Client: My target is Protein yippee-like, a eukaryotic protein: MAPRGGTAQAEQHARTFRSYLPMGVRTYSCIHCRAHLADHHQLISKSFQGSQGRAYLFNSVVNVGCGPAEERVLLTGLHAVADIYCESCKTTLGWKYEHAFETSQKYKEGKYIIEVAHMVKENCWE

The starting design is a nanobody: EVQLVESGGGLVQPGGSLRLSCAASGFTFRIESMAWFRQAPGKEREFVAESTRGGFIEYGASVVGRFTMSRDDSKNTVYLQMNSLRAEDTAVYYCAAATRIGRGRYTQYWGQGTLVTVSS

Predicted complex (target, then binder):
């Protein structure tokens, strides 16, 4: 039996939030608690506005919780929409399109809107 | 009688600005959303902007950063501020509203349109 040489690993991650994005890419973090939220590569559209100004549509996010979905009637058909919040600090971030019933709107389904006012840019932005 | 009345269209030079208004009246049910669409001659109707109650707005990709939609809920009126206008923005602009008219039922209303011409 060969004993394994121990390697001391110092984990730098103080557990302020559950998931970390890769360090080599441009990212967005929660403005209040700096939890990672989204990879810039996941940005789909900047064509939205929330109650506090501009908002971005992301294909995927991390460290984000969802409230209950509610129906909203849009000119393009019925949508189911849930408020979203930072899972670490509970600040409101925006909303998620849980379902879009019309084919022309399916690009939003399962996607997340985060208001720019709730984010800071981190990593590789220059 | 339900009415959507657009106003503010006209002739403007490239790079100029124009503000459209749409006043809604005669609705029995709460208006869930209001939107602007446009249609240029020979083209399909294009989504421009949509505002839902609570101030949430979506813009069409061709106008984001140049157009700003706002809403006055006390008057059931929406506005479209159009800046940095281009020839490609020439179209008839339509106001539309969506309302829930019962459990699981919705309908749309459309205005008659207002013409915006962007030309030298």
């Amino acid at each position: 039996m060969a004993p394994r040489g121990g390697t001391a690993q110092a984990e730098q991650h103080a557990r302020t939030f559950r998931s970390y994005l890769p360090m080599g890419v441009r990212t967005y973090s929660c403005i209040h608690c700096r939890a990672h939220l989204a990879d810039h590569h996941q940005l789909i559209s900047k064509s939205f506005q929330g109650s506090q100004g501009r908002a971005y549509l992301f294909n995927s996010v991390v460290n984000v919780g969802c409230g209950p979905a509610e129906e909203r009637v849009l000119l393009t058909g019925l949508h189911a929409v849930a408020d979203i919040y930072c899972e670490s600090c509970k600040t409101t971030l925006g909303w998620k399109y849980e379902h879009a019933f019309e084919t022309s709107q399916k690009y939003k389904e399962g996607k997340y809107i985060i208001e720019v006012a709730h984010m800071v840019k981190e990593n590789c932005w220059e | 009688e339900v009415q959507l009345v657009e106003s503010g269209g006209g002739l403007v030079q490239p790079g100029g600005s124009l503000r459209l208004s749409c006043a809604a009246s005669g609705f029995t049910f709460r208006i869930e959303s209001m939107a602007w669409f446009r249609q240029a001659p020979g083209k399909e109707r294009e989504f421009v902007a949509e505002s839902t109650r609570g101030g949430f707005i979506e813009y069409g990709a061709s106008v984001v950063g140049r157009f700003t939609m706002s809403r006055d809920d006390s008057k059931n009126t929406v506005y479209l501020q159009m800046n940095s206008l281009r020839a490609e923005d020439t179209a008839v602009y339509y106001c539309a509203a969506a309302t829930r008219i019962g459990r699981g039922r919705y309908t749309q209303y459309w205005g008659q349109g207002t013409l915006v011409t962007v030309s030298s």

How does it sit?

Consultant: The structures and outcomes here all come from computational prediction and scoring, not from an assay. Numbering runs sequentially along each chain, without an antibody scheme.

The nanobody covers two patches. At one, binder Ala35, Phe37, Glu50, Ala96, Ala98 and Gln108 surround the target's loop residue Leu75, while nearby side chains meet target Val73 and Leu74. At the other, CDR2 pairs backbone to backbone with target Ser47 and Gln49, and reaches Trp95 on a target strand and Tyr107 and Lys108 on a target helix.

Client: What does Ile57→Leu/Glu58→Gln do in CDR2?

Consultant: It scores far below the starting design. Originally, Ile57 packs and pairs with target Gln49, while Glu58 touches target Phe48, hydrogen-bonds to Tyr107 and forms a salt bridge with Lys108. The mutant changes branching and removes a charge, but it has no reliable pose to show which matters.

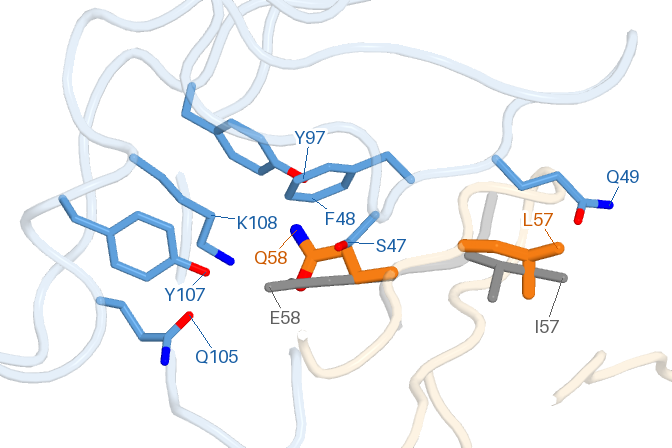
Ile57→Leu/Glu58→Gln is overlaid on the starting pose, with old side chains gray, new ones orange and target residues, including Gln49 and Lys108, blue. Each close-up shows one of several predicted models, with close polar atoms joined by dashes; only those that persist from model to model count as bonds in the text.

Client: And Glu32→Ser/Tyr106→Phe?

Consultant: That pair is expected to hurt. Glu32 in CDR1 and Tyr106 in CDR3 both lie against target Val73, and the tyrosine also meets target Leu78. Trimming them may reduce coverage there, though the mutant's placement is too uncertain to tell.

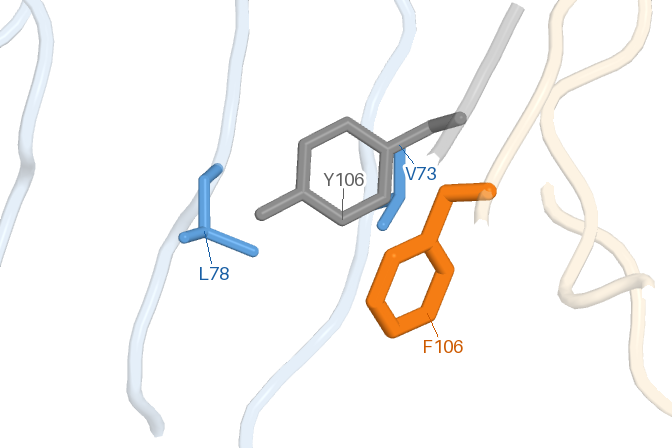
Tyr106→Phe is shown beside target Val73 and Leu78.

Client: What about Glu32→Val/Phe56→Tyr?

Consultant: It is predicted to destabilize the complex greatly. In the starting design, Glu32 touches target Val73, and CDR2's Phe56 rests against target Gly50, Arg72 and Trp95. One substitution removes a charge and the other adds a hydroxyl, but without a dependable pose the contacts offer no explanation.

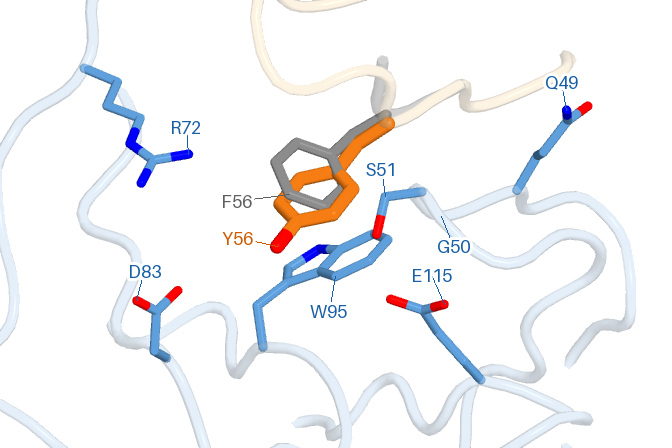
Phe56→Tyr appears among target residues including Gly50, Arg72 and Trp95.

Client: How does Ser33→Leu/Arg100→Lys fare?

Consultant: It is far inferior by the score. Ser33 in CDR1 hydrogen-bonds to the backbone of target Val73, and Arg100 in CDR3 forms a salt bridge with target Glu71. Lysine keeps the charge, whereas leucine trades a hydroxyl for bulk. Crowding is plausible, but the mutant cannot be placed with confidence.

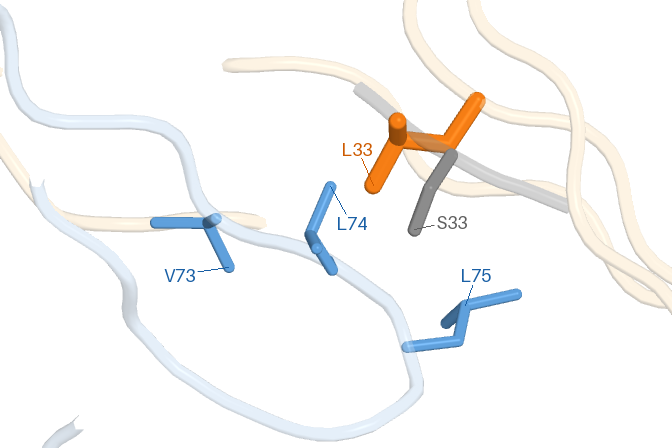
Ser33→Leu is drawn with target Val73, Leu74 and Leu75.

Client: What happens with Thr52→Phe/Phe56→Tyr?

Consultant: This mutant scores above the starting design and becomes the current lead. Phe52 in CDR2 meets target Leu74 as threonine does, presumably offering it more hydrophobic surface. Tyr56 keeps target Gly50 and Trp95 but loses Arg72. Since Tyr56 also occurs in a poor mutant, Phe52 is the tempting explanation, although neither substitution is tested alone.

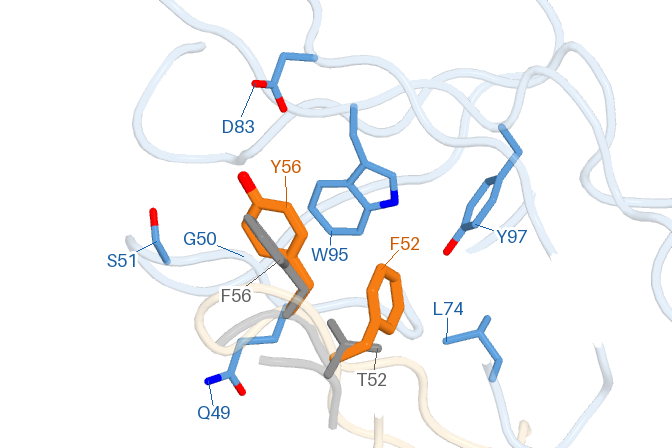
Thr52→Phe/Phe56→Tyr is shown with target Gly50, Leu74 and Trp95.

Client: On that lead, what does Glu58→Gln/Gln108→Phe do?

Consultant: It is predicted to stabilize the complex, and both substitutions carry forward. Gln58 stays against target Phe48 and gives up the salt bridge, hydrogen-bonding to target Gln105, Tyr107 and Lys108. In CDR3, Phe108 loses glutamine's bond to the backbone of target Leu75 but still packs there, and a nonpolar ring should suit leucine. Elsewhere, binder Glu50 gains contacts with target Thr76, and binder Tyr56 reaches target Arg72.

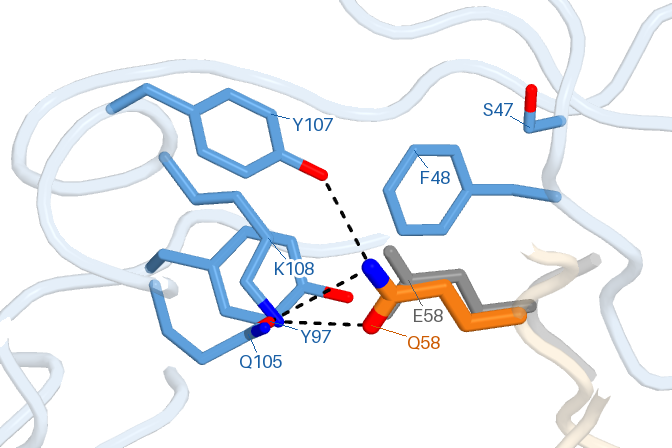
Glu58→Gln appears with target Phe48, Gln105, Tyr107 and Lys108.

Client: And Ser33→Ala/Arg103→Pro?

Consultant: It scores about level with the current lead, which stays. Ala33 keeps serine's contact with target Leu74 but loses the bond to target Val73, suggesting that bond is dispensable. CDR3 position 103 has no lasting target contact with either side chain.

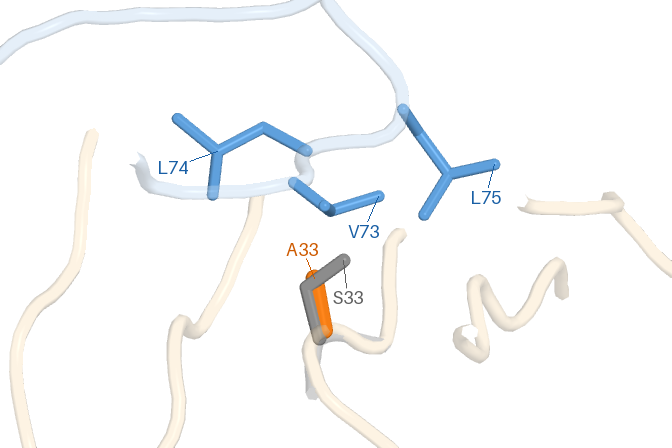
Ser33→Ala is shown next to target Val73, Leu74 and Leu75.

Client: What about Tyr56→Ile/Ala97→Arg?

Consultant: This is expected to hurt badly. Isoleucine removes the ring lying against target Gly50, Arg72 and Trp95. Arginine puts a long, charged chain where CDR3's Ala97 only grazes target Leu75. Either could be disruptive, and no trustworthy pose emerges.

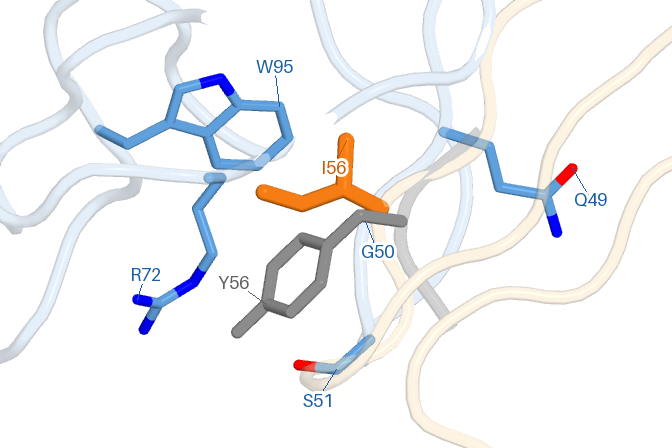
Tyr56→Ile is drawn near target Gly50, Arg72 and Trp95.

Client: How does Ala35→Glu/Ala96→Gly compare?

Consultant: It scores far below the current lead. Both alanines, in CDR1 and CDR3, line the pocket for target Leu75. The mutant's pose is unresolved, but a carboxylate beside leucine is probably costly, and glycine removes a packing methyl group while loosening the backbone.

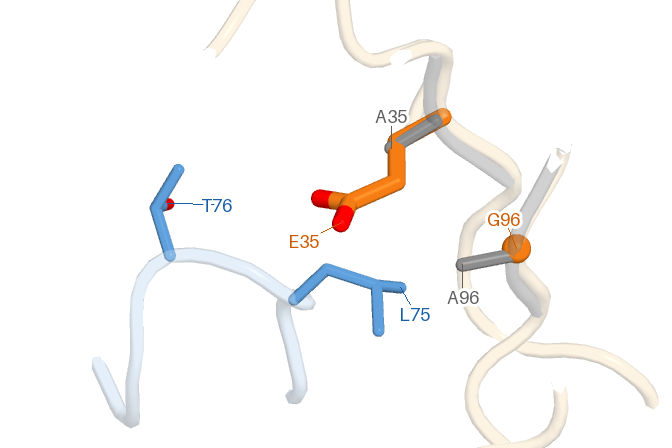
Ala35→Glu/Ala96→Gly is overlaid on the lead's pose beside target Leu75 and Thr76.

Client: And Tyr56→Ser/Tyr106→Val?

Consultant: By the score, it is inferior. Ser56 retains target Trp95 but no longer reaches Gly50 or Arg72. Val106 still touches target Val73, but lacks the hydrogen bond to target Glu71 that tyrosine makes in the current lead. The smaller side chains seem to preserve the docking while covering less.

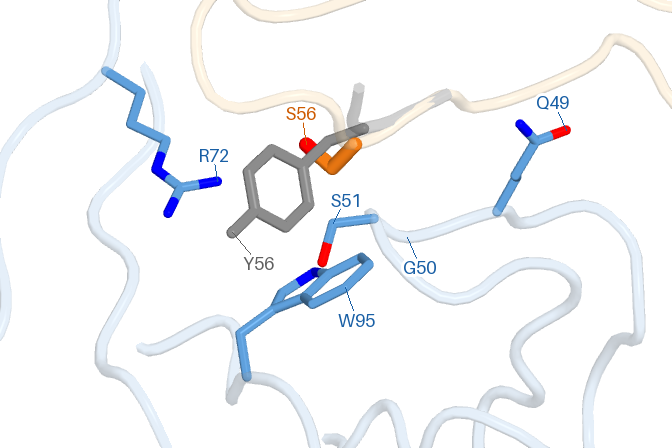
Tyr56→Ser appears with target Gly50, Arg72 and Trp95.

Client: What does Gly54→Leu/Tyr59→Met do in CDR2?

Consultant: It is predicted to destabilize the complex strongly. Gly54 brushes target Ser51, whereas Leu54 finds no steady partner. Met59 keeps the backbone bond to target Ser47 but loses tyrosine's packing there. Binder Tyr56 also loses target Gly50 and Arg72, so the loop may shift unfavorably, despite a new backbone bond between binder Gly55 and target Ser51.

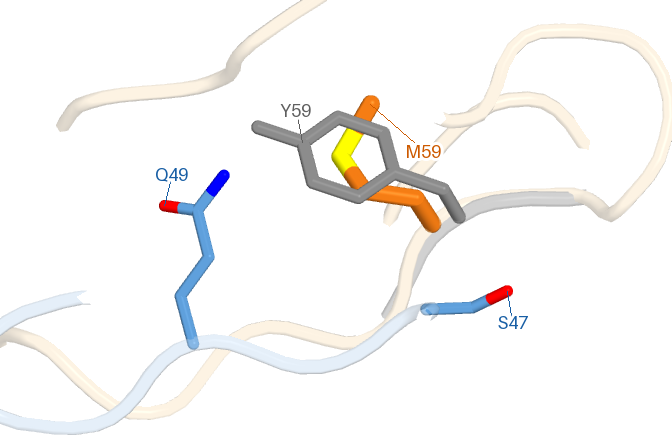
Tyr59→Met is shown with target Ser47 and Gln49.

Client: What about Gly55→Val/Arg100→Ala?

Consultant: That mutant is superior by the score and becomes the current lead. Gly55 in CDR2 only skims the target loop from Gln49 to Ser51, while Val55 packs against Ser51. Arg100 by now hardly reaches target Glu71, so alanine probably sacrifices little, although binder Tyr106 also loses its bond to that glutamate. The added packing may explain the gain, but the two effects are not separated.

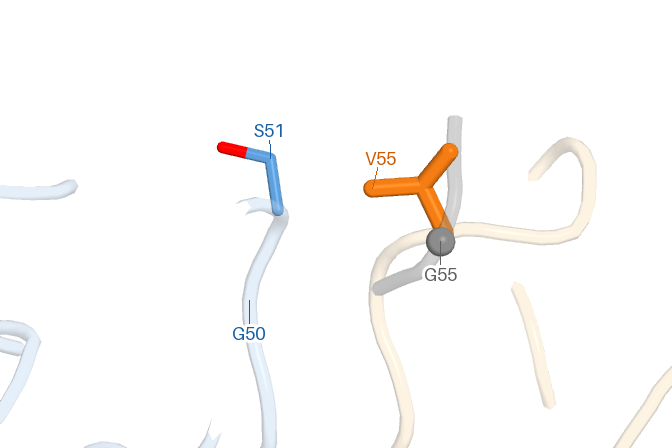
Gly55→Val is drawn beside target Gly50 and Ser51.

Client: And Arg30→Ser/Gly54→Asn?

Consultant: It scores below the current lead. Neither position, in CDR1 and CDR2 respectively, holds a steady target contact before or after, so the effect looks indirect. Binder Arg53 gains a salt bridge with target Asp83 but approaches the like-charged target Arg72. Binder Tyr56 loses that arginine, and binder Ser33 loses its bond to target Val73.

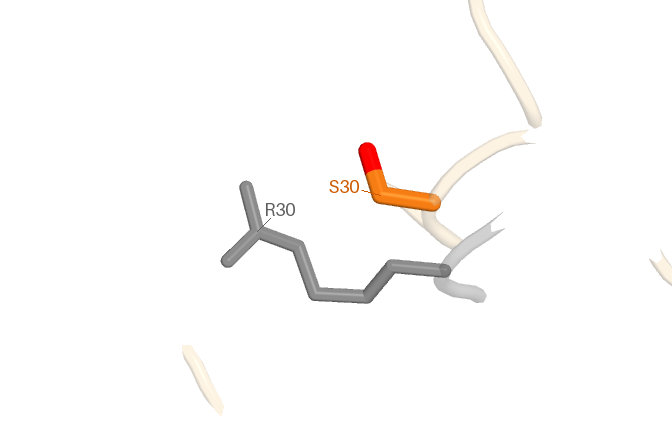
Arg30→Ser is shown with no target residue near enough to draw.

Client: How does Glu50→Tyr/Phe52→Gly fare?

Consultant: It is expected to hurt severely. Glu50 in CDR2 lies along target Leu74, Leu75 and Thr76, hydrogen-bonding to the backbone of the last two and to the threonine side chain. Tyrosine is unlikely to reproduce that network, and glycine removes the ring now resting on target Arg72 and Leu74. The mutant has no credible pose.

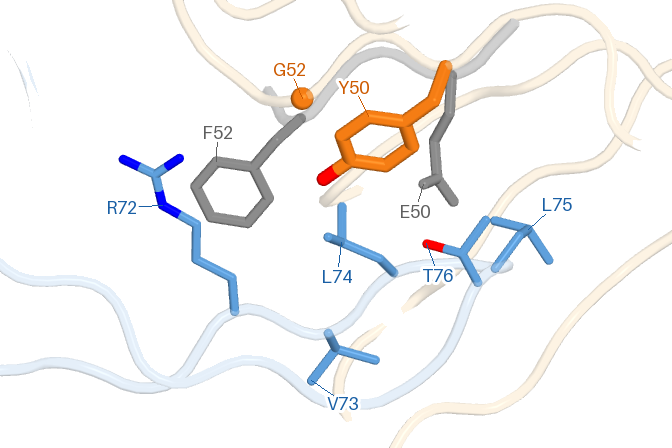
Glu50→Tyr/Phe52→Gly is overlaid on the lead's pose along target Arg72 through Thr76.

Client: What about Glu50→Ile/Tyr56→Phe?

Consultant: It is far inferior by the score. Isoleucine's side chain cannot make glutamate's hydrogen bonds to target Leu75 and Thr76. Phe56 keeps a ring that meets target Trp95 in the starting design, so suspicion falls on position 50, though there is no reliable pose to confirm it.

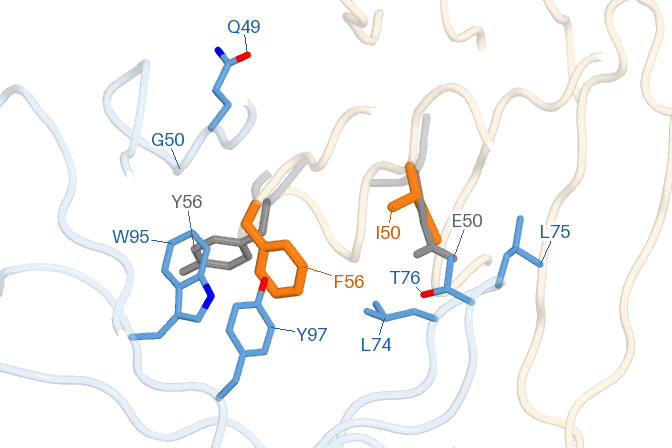
Glu50→Ile/Tyr56→Phe appears with target residues including Leu75, Thr76 and Trp95.

Client: And Phe52→Ile/Gln58→Glu?

Consultant: The pair is predicted to destabilize the complex greatly. Ile52 leaves target Arg72 and Leu74 for Phe48, while Glu58 restores the salt bridge with target Lys108. Binder Glu50 loses its packing against target Thr76, and binder Arg53 moves close to target Arg72. The salt bridge apparently cannot offset this rearrangement.

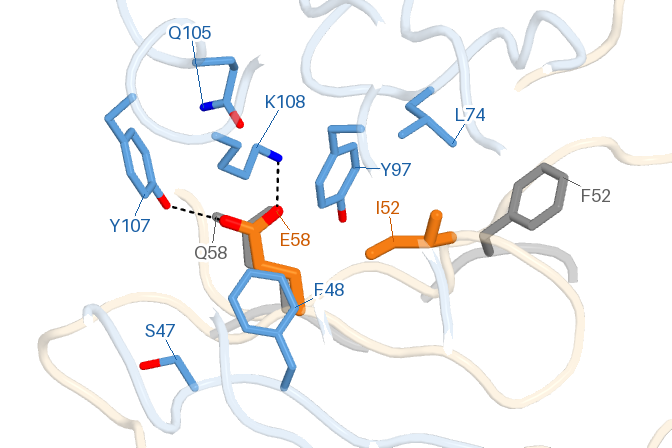
Phe52→Ile/Gln58→Glu is shown with target Phe48, Leu74, Tyr107 and Lys108.

Client: What does Phe52→Asn/Ala97→Val do?

Consultant: It scores far below the current lead. Asn52 still touches target Arg72 and Leu74, even adding a hydrogen bond to the arginine, and Val97 grazes target Leu75 as alanine does. However, binder Glu50 loses its packing and backbone bond with target Thr76. A small polar amide may support this patch less well than a ring, though valine's bulk could also contribute.

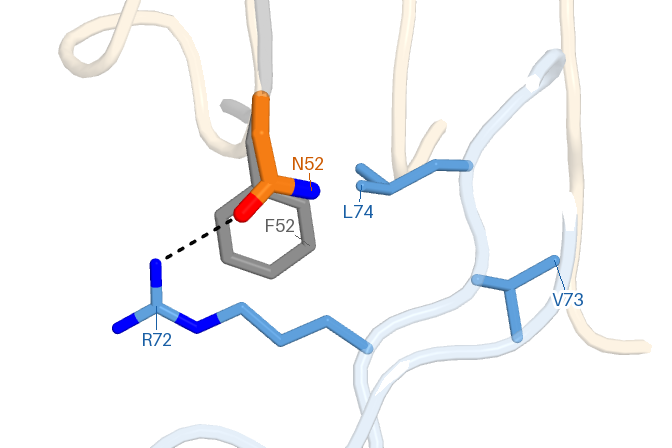
Phe52→Asn is drawn beside target Arg72, Val73 and Leu74.

Client: Which design is best overall?

Consultant: The one carrying Thr52→Phe/Gly55→Val/Phe56→Tyr/Glu58→Gln/Arg100→Ala/Gln108→Phe. It scores far above the starting design, and its interface is predicted with confidence.

Its sequence is: EVQLVESGGGLVQPGGSLRLSCAASGFTFRIESMAWFRQAPGKEREFVAESFRGVYIQYGASVVGRFTMSRDDSKNTVYLQMNSLRAEDTAVYYCAAATAIGRGRYTFYWGQGTLVTVSS

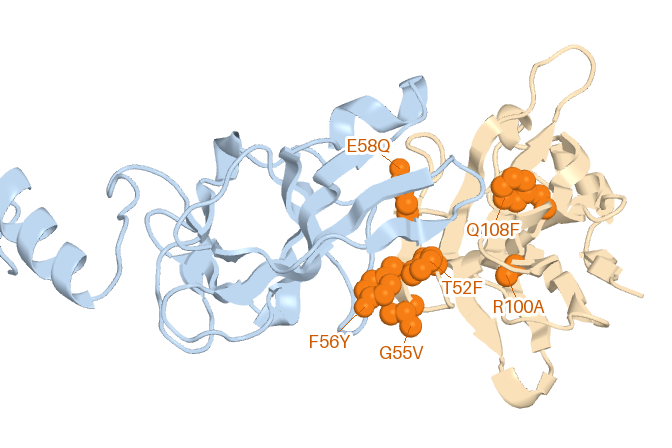
The whole final complex is shown with the target pale blue, the binder pale orange and the side chains that differ from the start as orange spheres.

Client: So what does this target want from a binder?

Consultant: The predictions favor a nonpolar pocket for target Leu75, built from small Ala35 and Ala96 and aromatic Phe37 and Phe108. Beside it, they favor binder Glu50 hydrogen-bonding to target Leu75 and Thr76, and binder Phe52 covering target Arg72 and Leu74.

At the other patch, they favor backbone pairing of binder Ile57 and Tyr59 with target Gln49 and Ser47. Around that go a valine at binder position 55 against target Ser51, an aromatic ring at 56 against target Trp95, and a hydrogen-bonding side chain at 58, not necessarily charged, facing target Tyr107 and Lys108.

Because the substitutions come in pairs, each preference is an inference. Within that limit, the predictions argue against putting charge at binder position 35, adding bulk at 33, 54 or 97, replacing Glu50, or removing the rings at 52 and 56.